# Designing a minibinder for a DUF2188 protein

The target is a DUF2188 domain-containing protein from *Brevundimonas*.

Target sequence: MTALSDTIQFTVIRGEGDWRVLRDGRDAGHFDFSVDAIESALVRATTLIEKGETVEVFVQDAAGQLRQVDPVGGEVLH

Starting binder: SIGVSEEELEEAMSEAIQEFIKEPGSIPPSIWLMKVSVSFIEKLKERYGLTERDLYELMDNYPEFAKYLAAYREVMKLLAAQ

A model of the two together, with the target as the first chain:
Amino acid sequence: MTALSDTIQFTVIRGEGDWRVLRDGRDAGHFDFSVDAIESALVRATTLIEKGETVEVFVQDAAGQLRQVDPVGGEVLH
Amino acid sequence: SIGVSEEELEEAMSEAIQEFIKEPGSIPPSIWLMKVSVSFIEKLKERYGLTERDLYELMDNYPEFAKYLAAYREVMKLLAAQ
């Protein structure tokens, strides 16, 4: 159990003809298009952030590399 | 694919960014991202005649750009709620 972990991670990866969302490595959704998977991850991430959690979102790009995405558009530490 | 290349996506994104570099005053990062996303998606729709379905398929080919379409959809939902 990782209840003391400070960061929840959503990962959007390309599957076989679909897109999958993982939450901390566990299956958390299955979508026909990348936009739907990313939207789902961002909505869930935003909800958790509003509850005080630290959340990161990663998206697999066309080259297969995971790239970090702001869970709230433009939420940057300044 | 949809007939829009990565270079064309990067060009449209660069142009969208340029529209807001000169905006007077400070723009919060989340507002800036929303404005850029709307400009970017509208440029793709107008320039290449893309439907919403075309945009979804395009972003599957270039998922690193999908967050801008997601942000665009959120803006459109907010406007529709008015």

All structures and binding outcomes here are computed predictions, not laboratory measurements.

## The middle of helix 4

Round 1 makes the edit K67V in binder helix 4, where the lysine rests against target V69. With K67V, the binder likely ranks far above the starting design. The valine contacts target G74, while binder M59 and A66 lose touch with target V35 and I38, respectively. This uncharged patch probably suits a nonpolar side chain better than lysine. The variant becomes the reference, the best design so far, on which further edits are made.

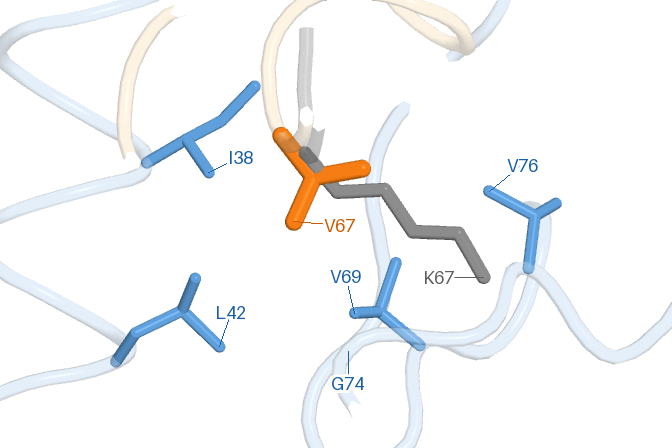
K67V, with the old side chain gray, the new one orange, and target residues including I38, V69 and G74 blue. Throughout, dashed lines are the polar contacts of just the one model drawn; the description keeps to bonds found in a majority of the models.

## Helix 3 and the target's aromatic patch

Round 2 combines Y56E and D60L. Binder Y56 lies against target F33 and V35. Binder D60 touches target W19 and F33 and hydrogen bonds to W19, S34 and, through its backbone, R14. After these edits, the binder is predicted to show a large loss in affinity. No reliable bound structure emerges, plausibly because leucine cannot make aspartate's side-chain hydrogen bonds and glutamate lacks tyrosine's ring.

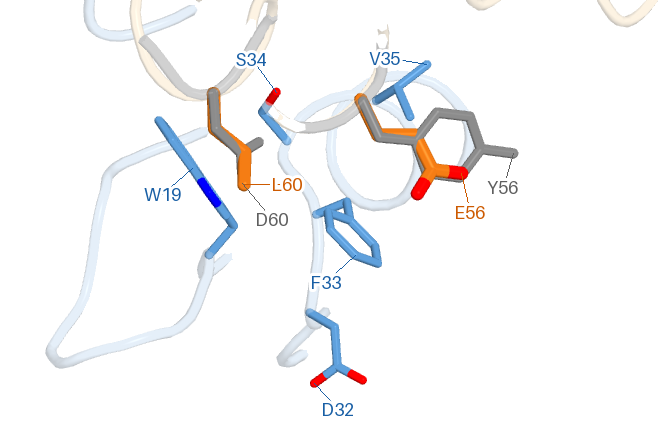
Y56E and D60L, overlaid on the reference pose near target W19, F33, S34 and V35.

Round 3 pairs Y56F with D60L at the same contacts. Here the edits sharply lower predicted binding, and the binder's placement is again uncertain. Keeping a ring at position 56 brings no rescue, which casts suspicion on D60L without isolating it.

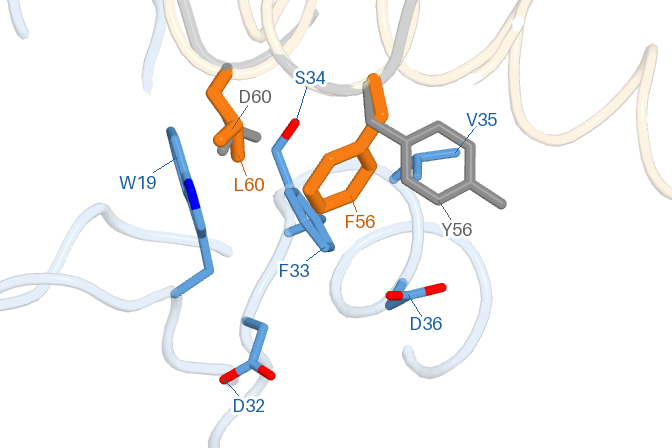
Y56F and D60L, overlaid on the reference pose beside target W19, F33 and S34.

## Around the target helix and its neighboring loops

Round 4 tests S30F and R73N. Binder S30 grazes target V72, while R73 touches target V35 and forms salt bridges with D36 and E39. Following these edits, the binder is expected to bind less tightly. F30 stays peripheral and N73 only brushes target V35, so the missing salt bridges are the likely cost.

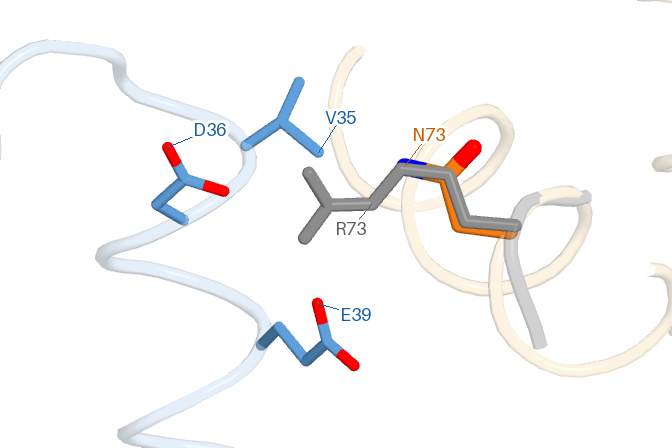
R73N beside target V35, D36 and E39.

Round 5 joins S30A, near target V72, to L69I, where the leucine sits against target V35. This variant's modelled grip is far looser than before, with no dependable bound arrangement. Isoleucine branches close to the backbone and may fit this helical site poorly, though S30A could contribute.

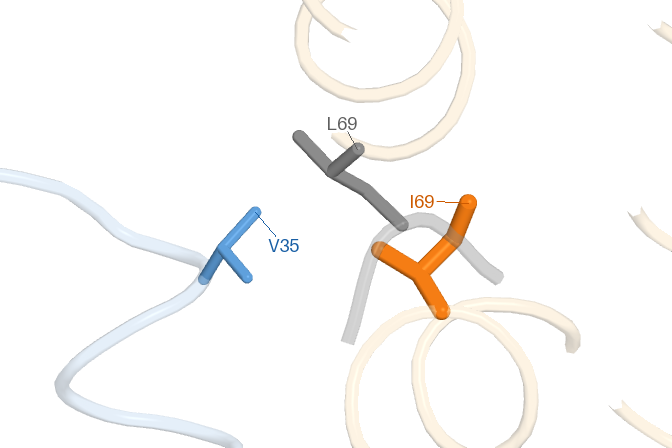
L69I next to target V35.

Round 6 makes L33M and R53K. Binder L33 meets target G73 and G74, and R53 leans on target F33. With these edits, the binder likely ranks alongside the reference, which is retained. Neither new side chain holds a steady contact, suggesting that the original contacts contribute little.

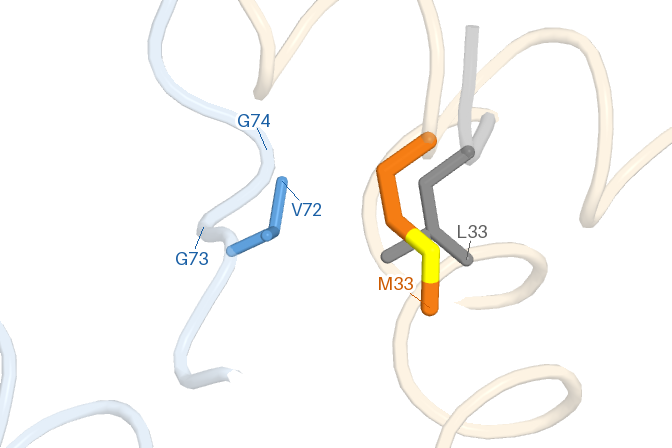
L33M near target V72, G73 and G74.

Round 7 combines M59L and E64G. The backbone of binder M59 hydrogen bonds to target S34. Binder E64 touches the similarly charged target D61 and hydrogen bonds to the backbone of target A62. After these edits, the binder shows a large computed loss in affinity and cannot be placed reliably. Glycine may destabilize the start of helix 4 as well as removing a hydrogen bond, but the leucine's share is unknown.

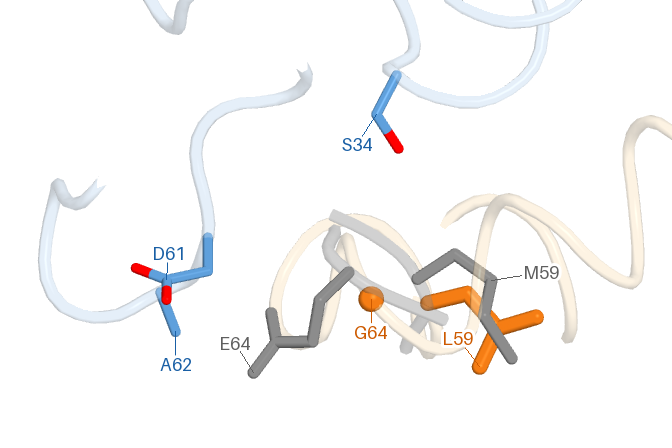
M59L and E64G with target S34, D61 and A62.

Round 8 tests N61W and V67L. Binder N61 skims target R14 and A62, and V67 contacts target G74. Here the edits keep predicted binding about steady, and neither is carried forward. W61 remains marginal, L67 reaches target V69 and G74, and binder A66 gains contact with target S34. Position 67 seems to accept either aliphatic side chain.

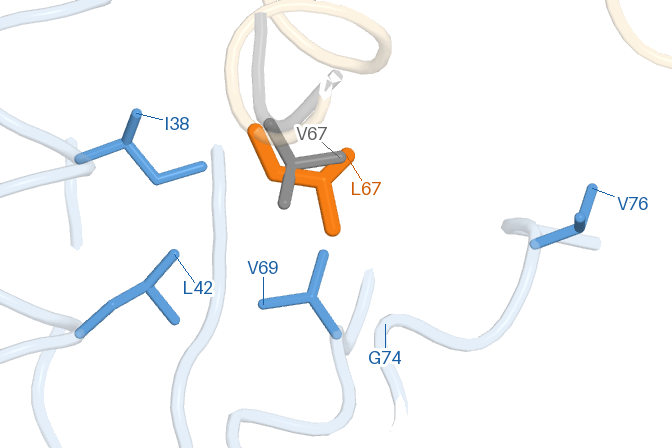
V67L among target I38, L42, V69, G74 and V76.

Round 9 pairs L33M, at the contact with target G73 and G74, with M59F, at the backbone bond to target S34. Following these edits, the binder is expected to bind less tightly. Those interactions persist and M33 adds target E75, so the contacts do not explain the decline.

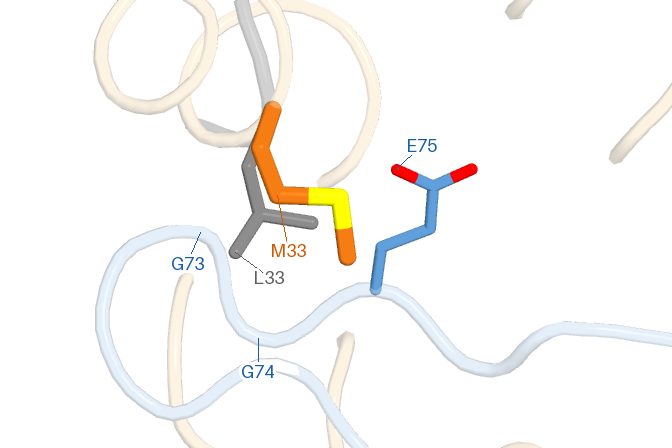
L33M alongside target G73, G74 and E75.

## Helix 3 and the adjoining turn

Round 10 makes R53E and Y62L. Binder R53 rests on target F33, and Y62 lightly touches target A62. The variant's predicted grip is looser than before. E53 has no stable partner, L62 stays marginal, and binder A70 now meets target E39. Losing the F33 contact was tolerated in round 6, so the charge reversal or the missing tyrosine may matter more.

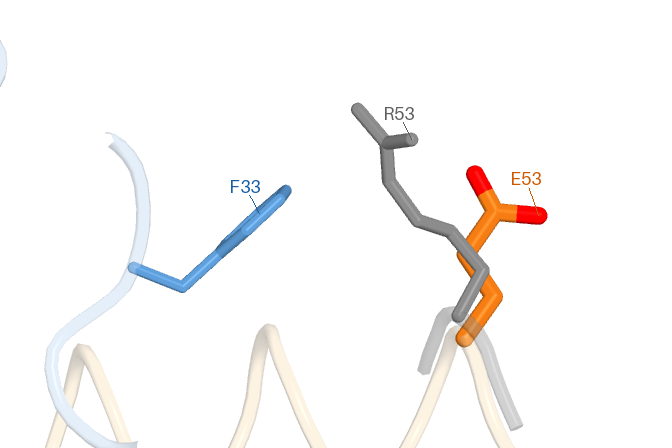
R53E near target F33.

Round 11 combines D60W, at the hydrogen bonds to target R14, W19 and S34, with V67Q, at the contact with target G74. With these edits, the binder likely ranks far below the reference. No trustworthy complex results. Tryptophan may crowd the aspartate's site, and glutamine returns a polar group to a patch that appears to prefer hydrocarbon.

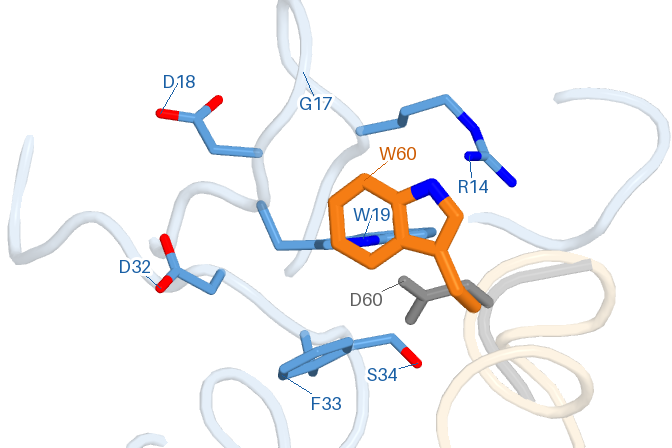
D60W, overlaid on the reference pose among target R14, W19, F33 and S34.

## The target's acidic surface

Round 12 introduces P24K and A70R. Binder P24, in a loop, has no lasting target contact, and A70 only just reaches target V35 and E39. After these edits, the binder is predicted to gain affinity, and it becomes the reference. K24 forms a salt bridge with target E75, while R70 lies against target E39 and L42. Both long, positive side chains plausibly complement this acidic surface, and neither can be credited alone.

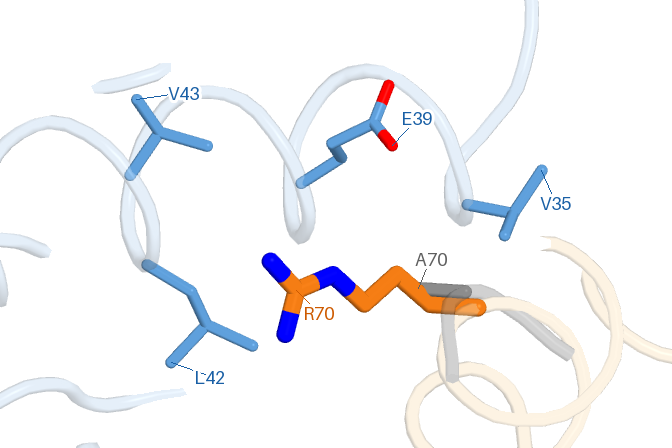
A70R with target V35, E39, L42 and V43.

Round 13 tests E64R and R73K. Binder E64 contacts target D61 and A62, while R73 engages target V35, D36 and E39. Here the edits lower predicted binding. R64 loses the hydrogen bond to A62 and approaches the like-charged target R67, while K73 keeps only the D36 salt bridge. Either change could outweigh the contact that binder M59 regains with target V35.

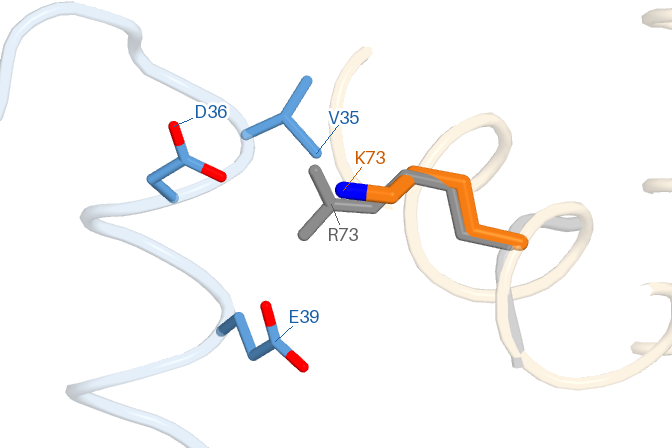
R73K beside target V35, D36 and E39.

## Along helices 3 and 4

Round 14 makes P63F and A66N. Binder P63 nestles against target W19, D61 and A62, and A66 touches target V35. Following these edits, the binder is expected to bind far less tightly. Its position on the target is unresolved, perhaps because these close contacts leave little room for larger side chains.

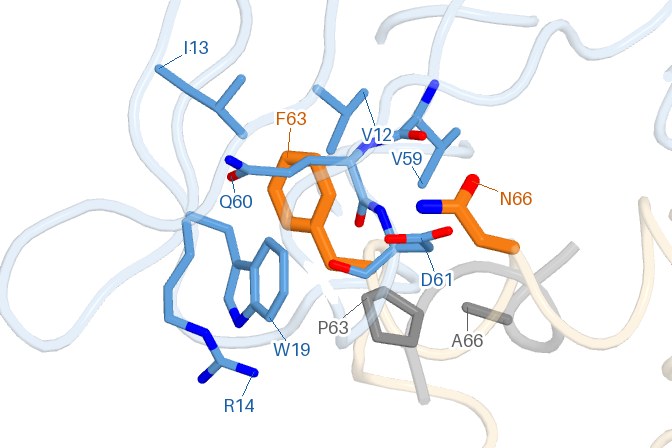
P63F and A66N, overlaid on the reference pose near target R14, W19 and D61.

Round 15 combines P29S and Y56I. Binder P29 grazes target G73, and Y56 spans target F33 and V35. The variant's computed grip is looser than before. S29 makes no consistent contact, I56 retains only F33, and binder A66 also loses V35. Poorer coverage of target V35 is a possible cause.

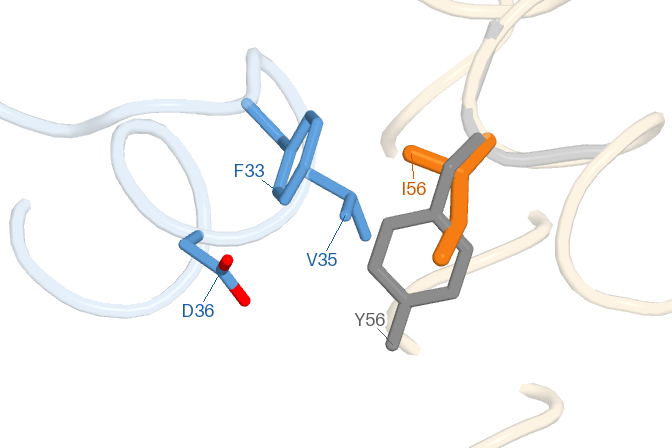
Y56I with target F33, V35 and D36.

Round 16 tests N61Q and K77R. Binder N61 brushes target R14 and A62, and K77 forms a salt bridge with target E39. With these edits, the binder likely ranks above the reference, and both are carried forward. Q61 and R77 keep the same partners, while binder V67 shifts from target G74 to I38 and V69. That more hydrophobic contact, or arginine's broader charged group, may account for the gain.

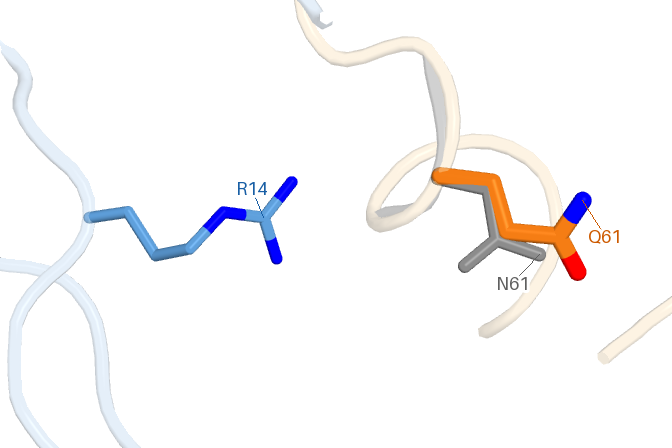
N61Q near target R14.

Round 17 pairs P63F, at the contact with target W19, D61 and A62, with Y68F, where the tyrosine skims target V76. After these edits, the binder shows a large predicted loss in affinity and has no well-defined placement. Both variants containing P63F fare badly, suggesting that phenylalanine fits poorly in the proline's place, although it is never tested alone.

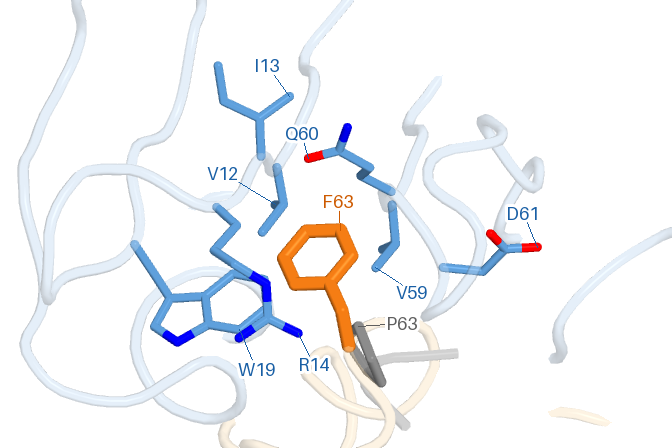
P63F, overlaid on the reference pose beside target R14, W19 and D61.

## The whole interface

The best design comes from round 16. It carries P24K, N61Q, K67V, A70R and K77R, is predicted to bind far better than the start, and has a confidently modelled interface.

Final binder: SIGVSEEELEEAMSEAIQEFIKEKGSIPPSIWLMKVSVSFIEKLKERYGLTERDLYELMDQYPEFAVYLRAYREVMRLLAAQ

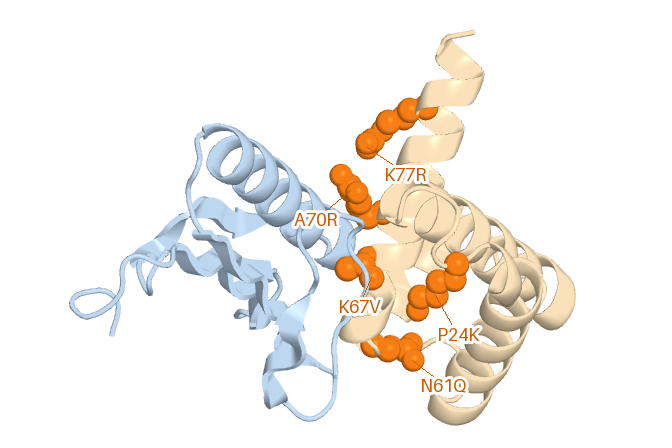
The final complex, with the target pale blue, the binder pale orange, and side chains that differ from the start as orange spheres.

The predictions favor a binder that keeps D60 for hydrogen bonds to target W19 and S34, a compact P63 against target W19, and Y56 and L69 over target V35. They also favor an aliphatic side chain at binder position 67, and E64 within reach of the target A62 backbone. Toward the acidic surface, they favor arginines at binder positions 70, 73 and 77 around target D36 and E39, with K24 reaching target E75.

Because most edits come in pairs, the cautions are inferences. In the binder, avoid hydrophobic replacements for D60, added bulk at positions 63 and 66, glycine or arginine at 64, lysine at 67, isoleucine at 56 or 69, and a shorter side chain at 73.